Side-chain changes in a nanobody designed against an ATP synthase alpha subunit C-terminal domain

Target, an ATP synthase alpha subunit C-terminal domain-containing protein from leotiomyceta: MAVSDMVPLIFAGVNGLLDTIPVNKILSWEADLLAHLKSSHPEIQQTIEKEGQVSKETEAKLKETIVAFNKSFSA

Starting nanobody: QVQLQESGGGLVQPGGSLRLSCAASGSVSNIFAMGWYRQAPGKQRELVAAISDSGVTLYADSVKGRFTISRDNAKNTVYLQMNSLKPEDTAVYYCTAYIRSLSRSYWGQGTQVTVSS

Co-folded model of the target and the binder:
Amino acid sequence: MAVSDMVPLIFAGVNGLLDTIPVNKILSWEADLLAHLKSSHPEIQQTIEKEGQVSKETEAKLKETIVAFNKSFSA
Amino acid sequence: QVQLQESGGGLVQPGGSLRLSCAASGSVSNIFAMGWYRQAPGKQRELVAAISDSGVTLYADSVKGRFTISRDNAKNTVYLQMNSLKPEDTAVYYCTAYIRSLSRSYWGQGTQVTVSS
Repeated sequence: MAVSDMVPLIFAGVNGLLDTIPVNKILSWEADLLAHLKSSHPEIQQTIEKEGQVSKETEAKLKETIVAFNKSFSA
Repeated sequence: QVQLQESGGGLVQPGGSLRLSCAASGSVSNIFAMGWYRQAPGKQRELVAAISDSGVTLYADSVKGRFTISRDNAKNTVYLQMNSLKPEDTAVYYCTAYIRSLSRSYWGQGTQVTVSS
């Protein structure tokens, strides 16, 4: 798994953004989020890879994106 | 239950160093990610650093090059080595852990770091 794939997952976990996701759905959540980022928000992962760090701007955008994704992710 | 115990905070002069530790205990079988947030008075909590169980790291731009995160998976412990400390680093530092098998994040009580001459 590439570093740019791992960073969003680490961020979501430590930010508490996964606390509402059922345990039996966490693997599908991970796969669907990564697909969503690659298709709809590729700039987030590209910026993480280019900069090697997370700016406050990138952090805010990533949080906003994951929060919105979680609303559409079905149980 | 999962408990996080932070240690290593304190008062240090600018340019100094501190090392924070955080040990997880309780129902911990595999912690996917551990990390550190900080909150200064009147400010929002902000990410400092995080690390996965495979060693992939994430740093805020304000600390990259000065702080190093590491973990000991066997002890379920995360460390933050803080070098070249600045007054702007003054904050309460909170340990956090995400346990995938519980789909739950946990937070410590926080440890105060004060950088002042």

The site comprised a hydrophobic helical stretch of the target (Met6, Val7, Ile10, Phe11, Val14), the loop and helix following it (Gly16 to Glu30), and a segment around Val54. The nanobody's CDR2 lay against the first stretch, its CDR3 reached the second, and its framework met the third. Residues were numbered sequentially along each chain, without an antibody scheme. All structures and binding effects were computed, not measured, and may be mistaken. Each mutant was compared with the incumbent, the best design up to that point.

(1) With G35Y and Y98W, computed binding fell sharply. Nanobody Gly35 had only grazed target Val14, while Tyr98 in CDR3 had rested on target Gly13 and Leu18. The mutant had no reliable placement on the target. Both changes added bulk, so crowding was plausible, but their effects could not be separated.

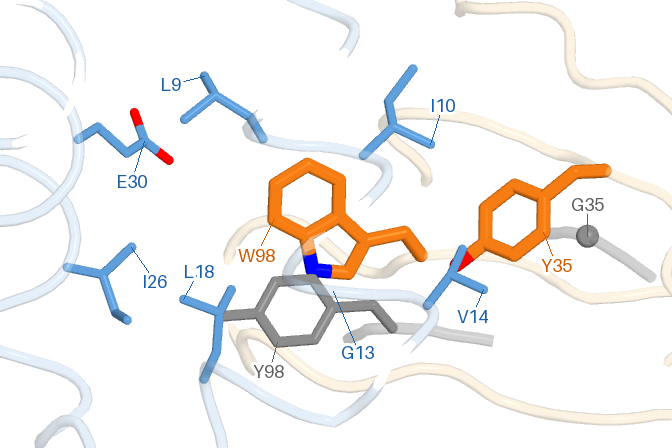
G35Y and Y98W near target Gly13, Val14 and Leu18, with old side chains in gray, new ones in orange and target residues in blue. In every panel, a dashed line is a polar contact in that particular model; the text goes by what most predictions agree on, which may be fewer bonds.

(2) S103W made the modelled interaction far weaker. Ser103 in CDR3 had hydrogen-bonded to the backbone of target Leu18 and Ile21 and touched target Val23. Tryptophan gave no dependable complex, probably because it removed the hydroxyl and put a large ring where the target loop ran close.

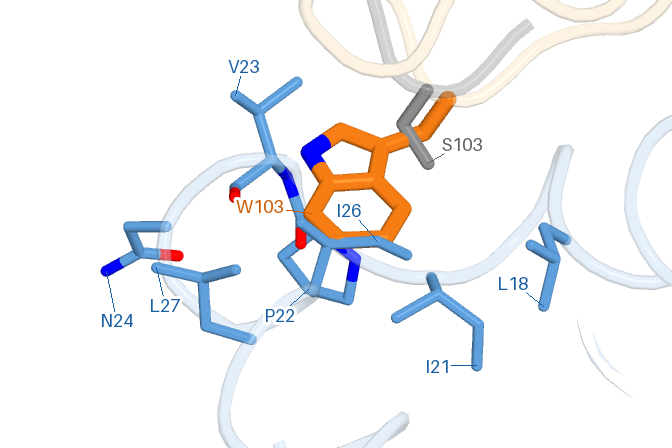
S103W laid onto the incumbent's pose, beside target Leu18, Ile21 and Val23.

(3) G35F alone sent computed binding steeply down, leaving no credible pose. The slight contact of nanobody Gly35 with target Val14 apparently did not signal room for a ring. Glycine may also have been needed for the nanobody's own packing.

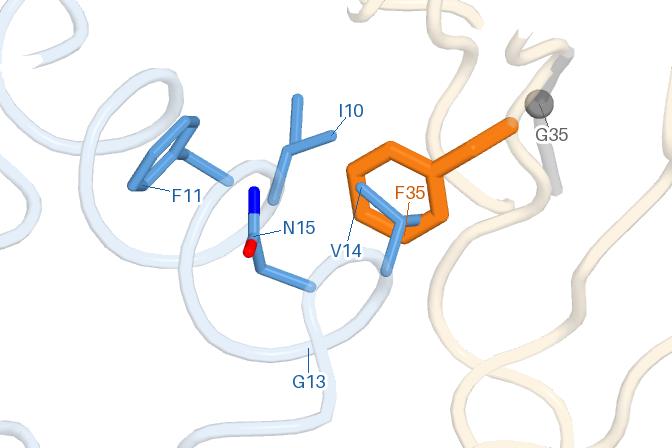
G35F superposed on the incumbent's pose, near target Ile10, Phe11 and Val14.

(4) V56F with S105T strengthened the modelled interaction, and this mutant became the incumbent. In CDR2, Val56 had covered target Met6 and Ile10; phenylalanine also reached Val3 and Val7, spanning more of the nonpolar helix face. In CDR3, Thr105 kept the backbone hydrogen bond to target Asp19 but lost serine's second bond to it. It instead bonded to the backbone of target Gly13 and touched Val14 and Gly16. Nanobody Phe32 lost contact with target Met6. Either change, or both, could have supplied the gain.

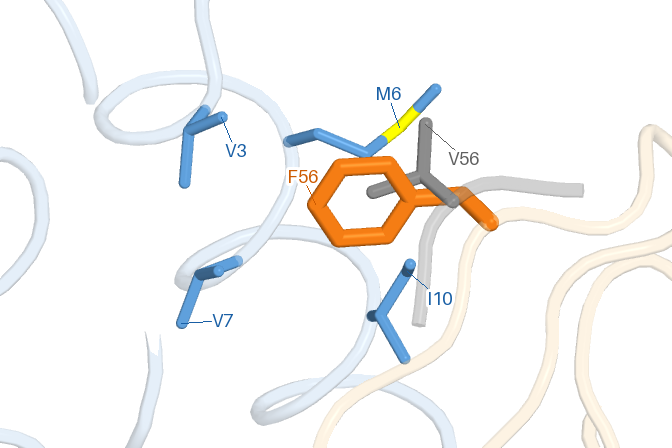
V56F against target Val3, Met6, Val7 and Ile10.

(5) Computed binding went down with R100F. Arg100 in CDR3 had formed a salt bridge with target Glu30, whereas phenylalanine only leaned on target Ile26. Nonpolar contact seemingly could not replace the charge pair.

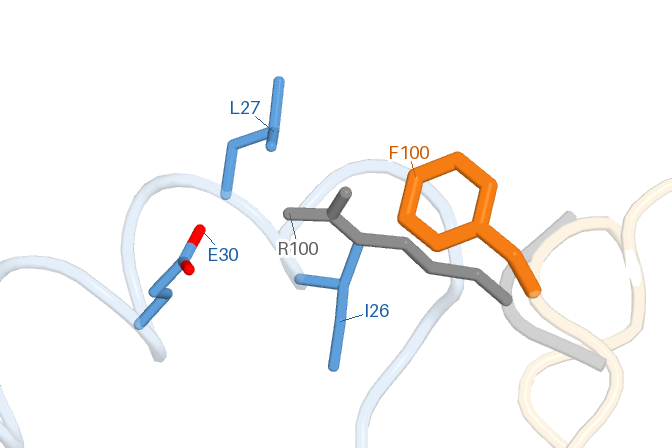
R100F beside target Ile26, Leu27 and Glu30.

(6) S103T raised computed binding and was carried forward. Like serine, nanobody Thr103 bonded to the backbone of target Ile21 and touched Val23; it gave up the bond to target Leu18 but added contact with Ile26. Nanobody Phe32 meanwhile drew back from target Ile10. Unlike tryptophan, threonine retained the hydroxyl, and its extra methyl probably suited the nonpolar neighbors.

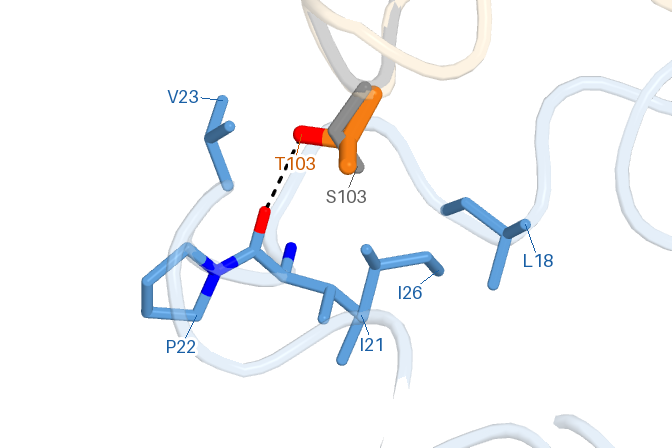
S103T among target Leu18, Ile21, Val23 and Ile26.

(7) The modelled interaction became much weaker with A50M. Ala50 in CDR2 had sat directly against target Val14, and methionine yielded no trustworthy arrangement of the two proteins. Although also hydrophobic, it was likely too long for a space that a methyl already filled.

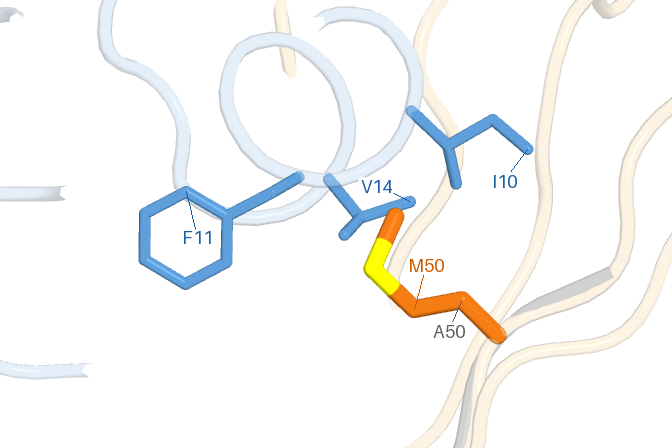
A50M placed on the incumbent's pose, facing target Ile10, Phe11 and Val14.

(8) L58F gave a stronger modelled interaction and a new incumbent. Leu58 in CDR2 had been touching target Val7 and Val54. Phenylalanine kept both and added target Ile10 and Phe11, while framework Leu47 gained contact with target Val54. The broader ring appeared to fill this hydrophobic patch more completely.

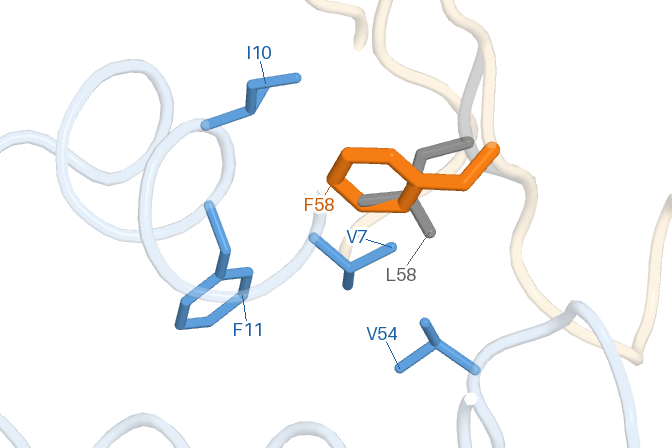
L58F amid target Val7, Ile10, Phe11 and Val54.

(9) Y98E combined with T103S lowered computed binding greatly. Nanobody Tyr98 had covered target Gly13 and Leu18, and Thr103 had engaged target Ile21, Val23 and Ile26; the mutant had no well-defined pose. Serine had supported a complex in earlier designs, which cast suspicion on placing a charged glutamate against nonpolar surface, but Y98E was not tested alone.

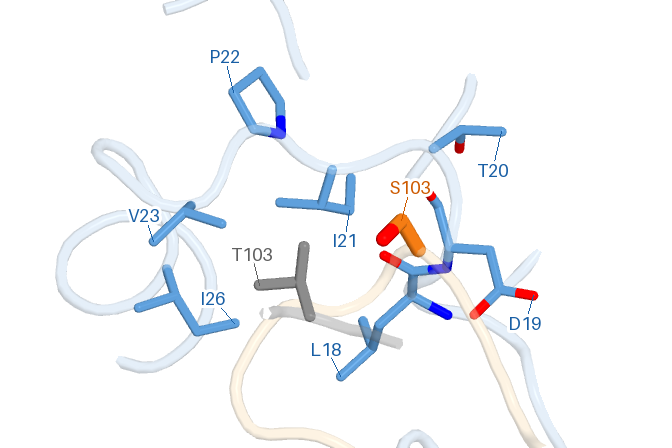
T103S mapped onto the incumbent's pose, near target Ile21, Val23 and Ile26.

(10) A large drop in computed binding followed G35V with R100K. Valine added branching where nanobody Gly35 had skimmed target Val14. Lysine kept the charge of nanobody Arg100, but was shorter and might have paired less well with target Glu30 or covered less of Ile26. No reliable complex emerged, and the cause remained unassigned, although the result at position 35 echoed that of G35F.

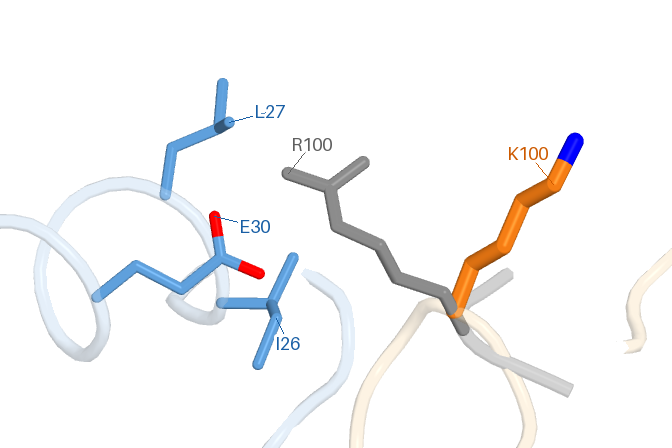
R100K laid onto the incumbent's pose, beside target Ile26, Leu27 and Glu30.

(11) Y98N and R100V together left the modelled interaction far weaker, without a convincing pose. The CDR3 loop lost both the ring that had lain on target Gly13 and Leu18 and the arginine that had met target Ile26 and Glu30. Either loss might have been responsible.

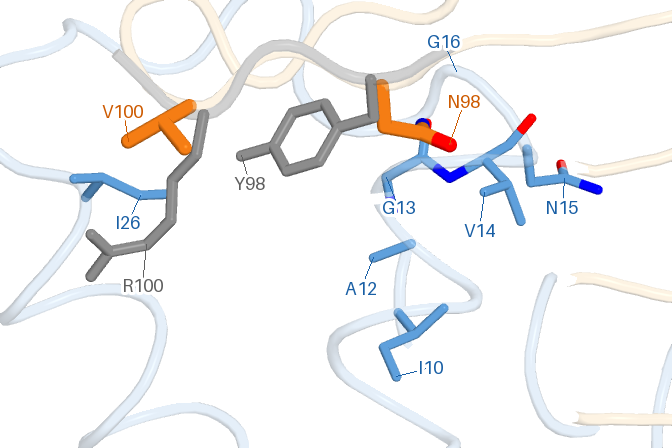
Y98N and R100V superposed on the incumbent's pose, near target Gly13, Val14 and Ile26.

(12) R104I cut computed binding severely, and the nanobody could no longer be placed with confidence. Arg104 in CDR3 had only brushed target Asp19, so the contacts did not explain the size of the effect. Loss of positive charge near that acid, or an altered loop shape, was possible.

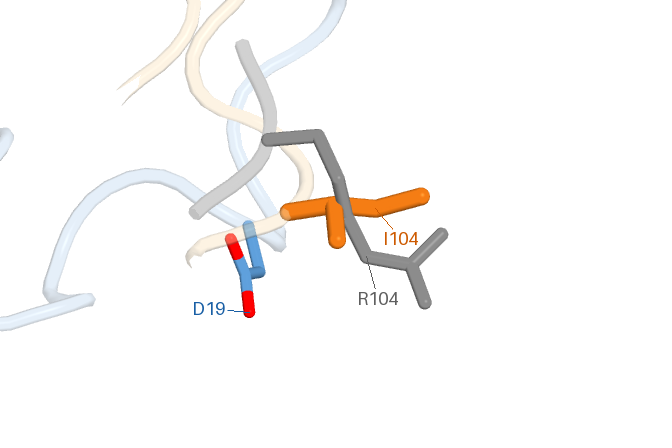
R104I placed on the incumbent's pose, near target Asp19.

(13) Under S52R the modelled interaction weakened drastically. Ser52 in CDR2 had nestled against target Ile10, and arginine produced no dependable pose. A long, charged side chain was presumably hard to accommodate on this close-fitting nonpolar surface.

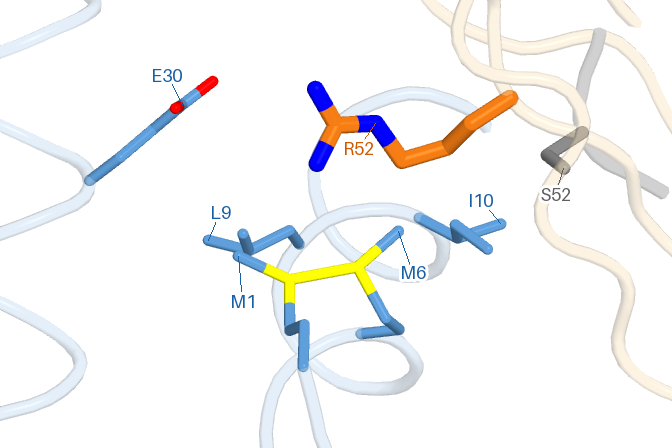
S52R near target Met6, Leu9 and Ile10.

(14) Computed binding went up with S54Y and R104K, and both were retained. Ser54 in CDR2 had made no consistent target contact, whereas tyrosine lay against target Met6, extending coverage of the hydrophobic helix. Nanobody Lys104, like arginine, stayed positive and only skirted target Asp19. The new contact offered an explanation, but neither change was isolated.

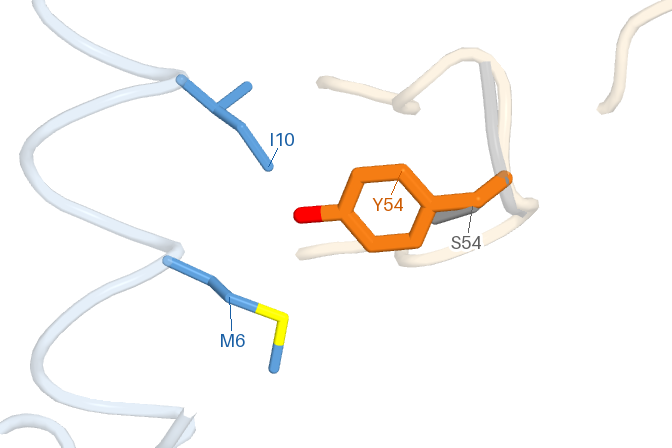
S54Y beside target Met6 and Ile10.

(15) A33V brought computed binding far down. Ala33 in CDR1 had lightly touched target Ile10 and Val14, yet valine left no credible complex. Even two additional carbons may have been too many beside this helix.

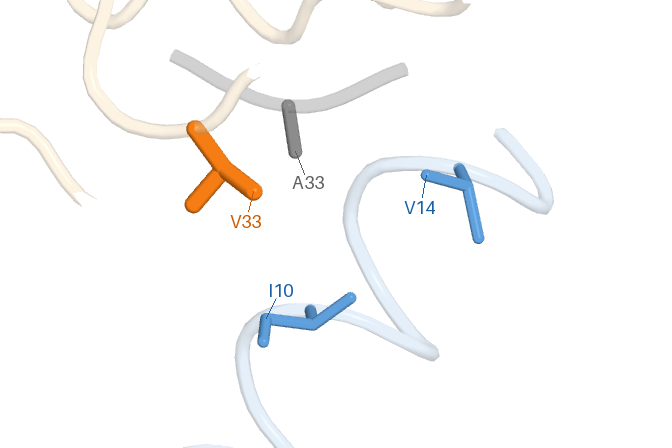
A33V facing target Ile10 and Val14.

(16) With F32L and T105I, the modelled interaction was much weaker and its geometry uncertain. Phe32 in CDR1 had by then only grazed target Ile10, though it may have supported its own loop. Nanobody Thr105 had bonded to target Gly13 and Asp19 and touched Val14 and Gly16, and isoleucine removed its hydroxyl. Neither change could be blamed individually.

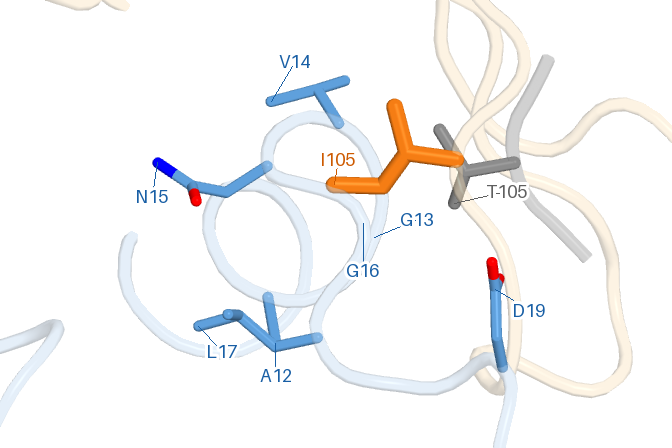
T105I mapped onto the incumbent's pose, near target Gly13, Val14, Gly16 and Asp19.

The best design was mutant 14, which carried S54Y, V56F, L58F, S103T, R104K and S105T. Its computed binding was far above that of the starting nanobody, and its interface was predicted with confidence.

Final nanobody: QVQLQESGGGLVQPGGSLRLSCAASGSVSNIFAMGWYRQAPGKQRELVAAISDYGFTFYADSVKGRFTISRDNAKNTVYLQMNSLKPEDTAVYYCTAYIRSLTKTYWGQGTQVTVSS

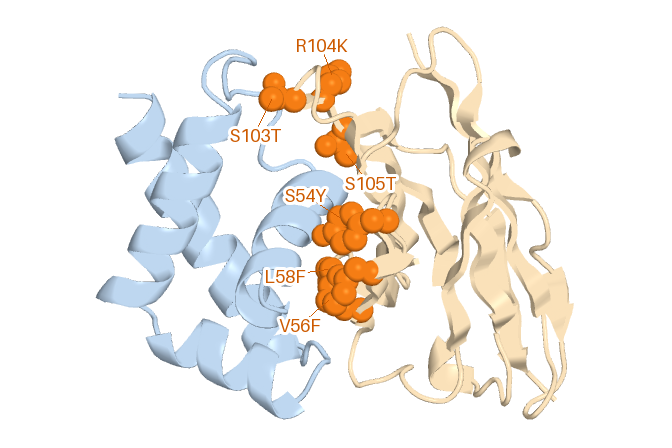
The final complex, with the target in pale blue, the nanobody in pale orange and side chains differing from the start as orange spheres.

Overall, the predictions favored aromatic side chains at nanobody positions 54, 56 and 58, covering target Val3, Met6, Val7, Ile10, Phe11 and Val54, although only Phe58 was tested alone. Close to target Ile10 and Val14, they favored small residues at nanobody positions 33, 35, 50 and 52. In CDR3, they favored Tyr98 over target Gly13 and Leu18, Arg100 paired with target Glu30, a positive residue at 104, and small hydroxyl-bearing residues at 103 and 105 to engage the target backbone.

Several contacts in the final model were never varied. Nanobody Tyr37 and Trp107 met target Asn15, nanobody Thr96 bonded to target Val14, and nanobody Glu46 paired with target Lys56. Nanobody Tyr59 and Asp61 made backbone hydrogen bonds with target Val54.

The predictions argued against enlarging the small central residues, putting a bulky ring at 103, or replacing the positive charges at 100 and 104 with hydrophobic groups, even where the existing contact looked slight.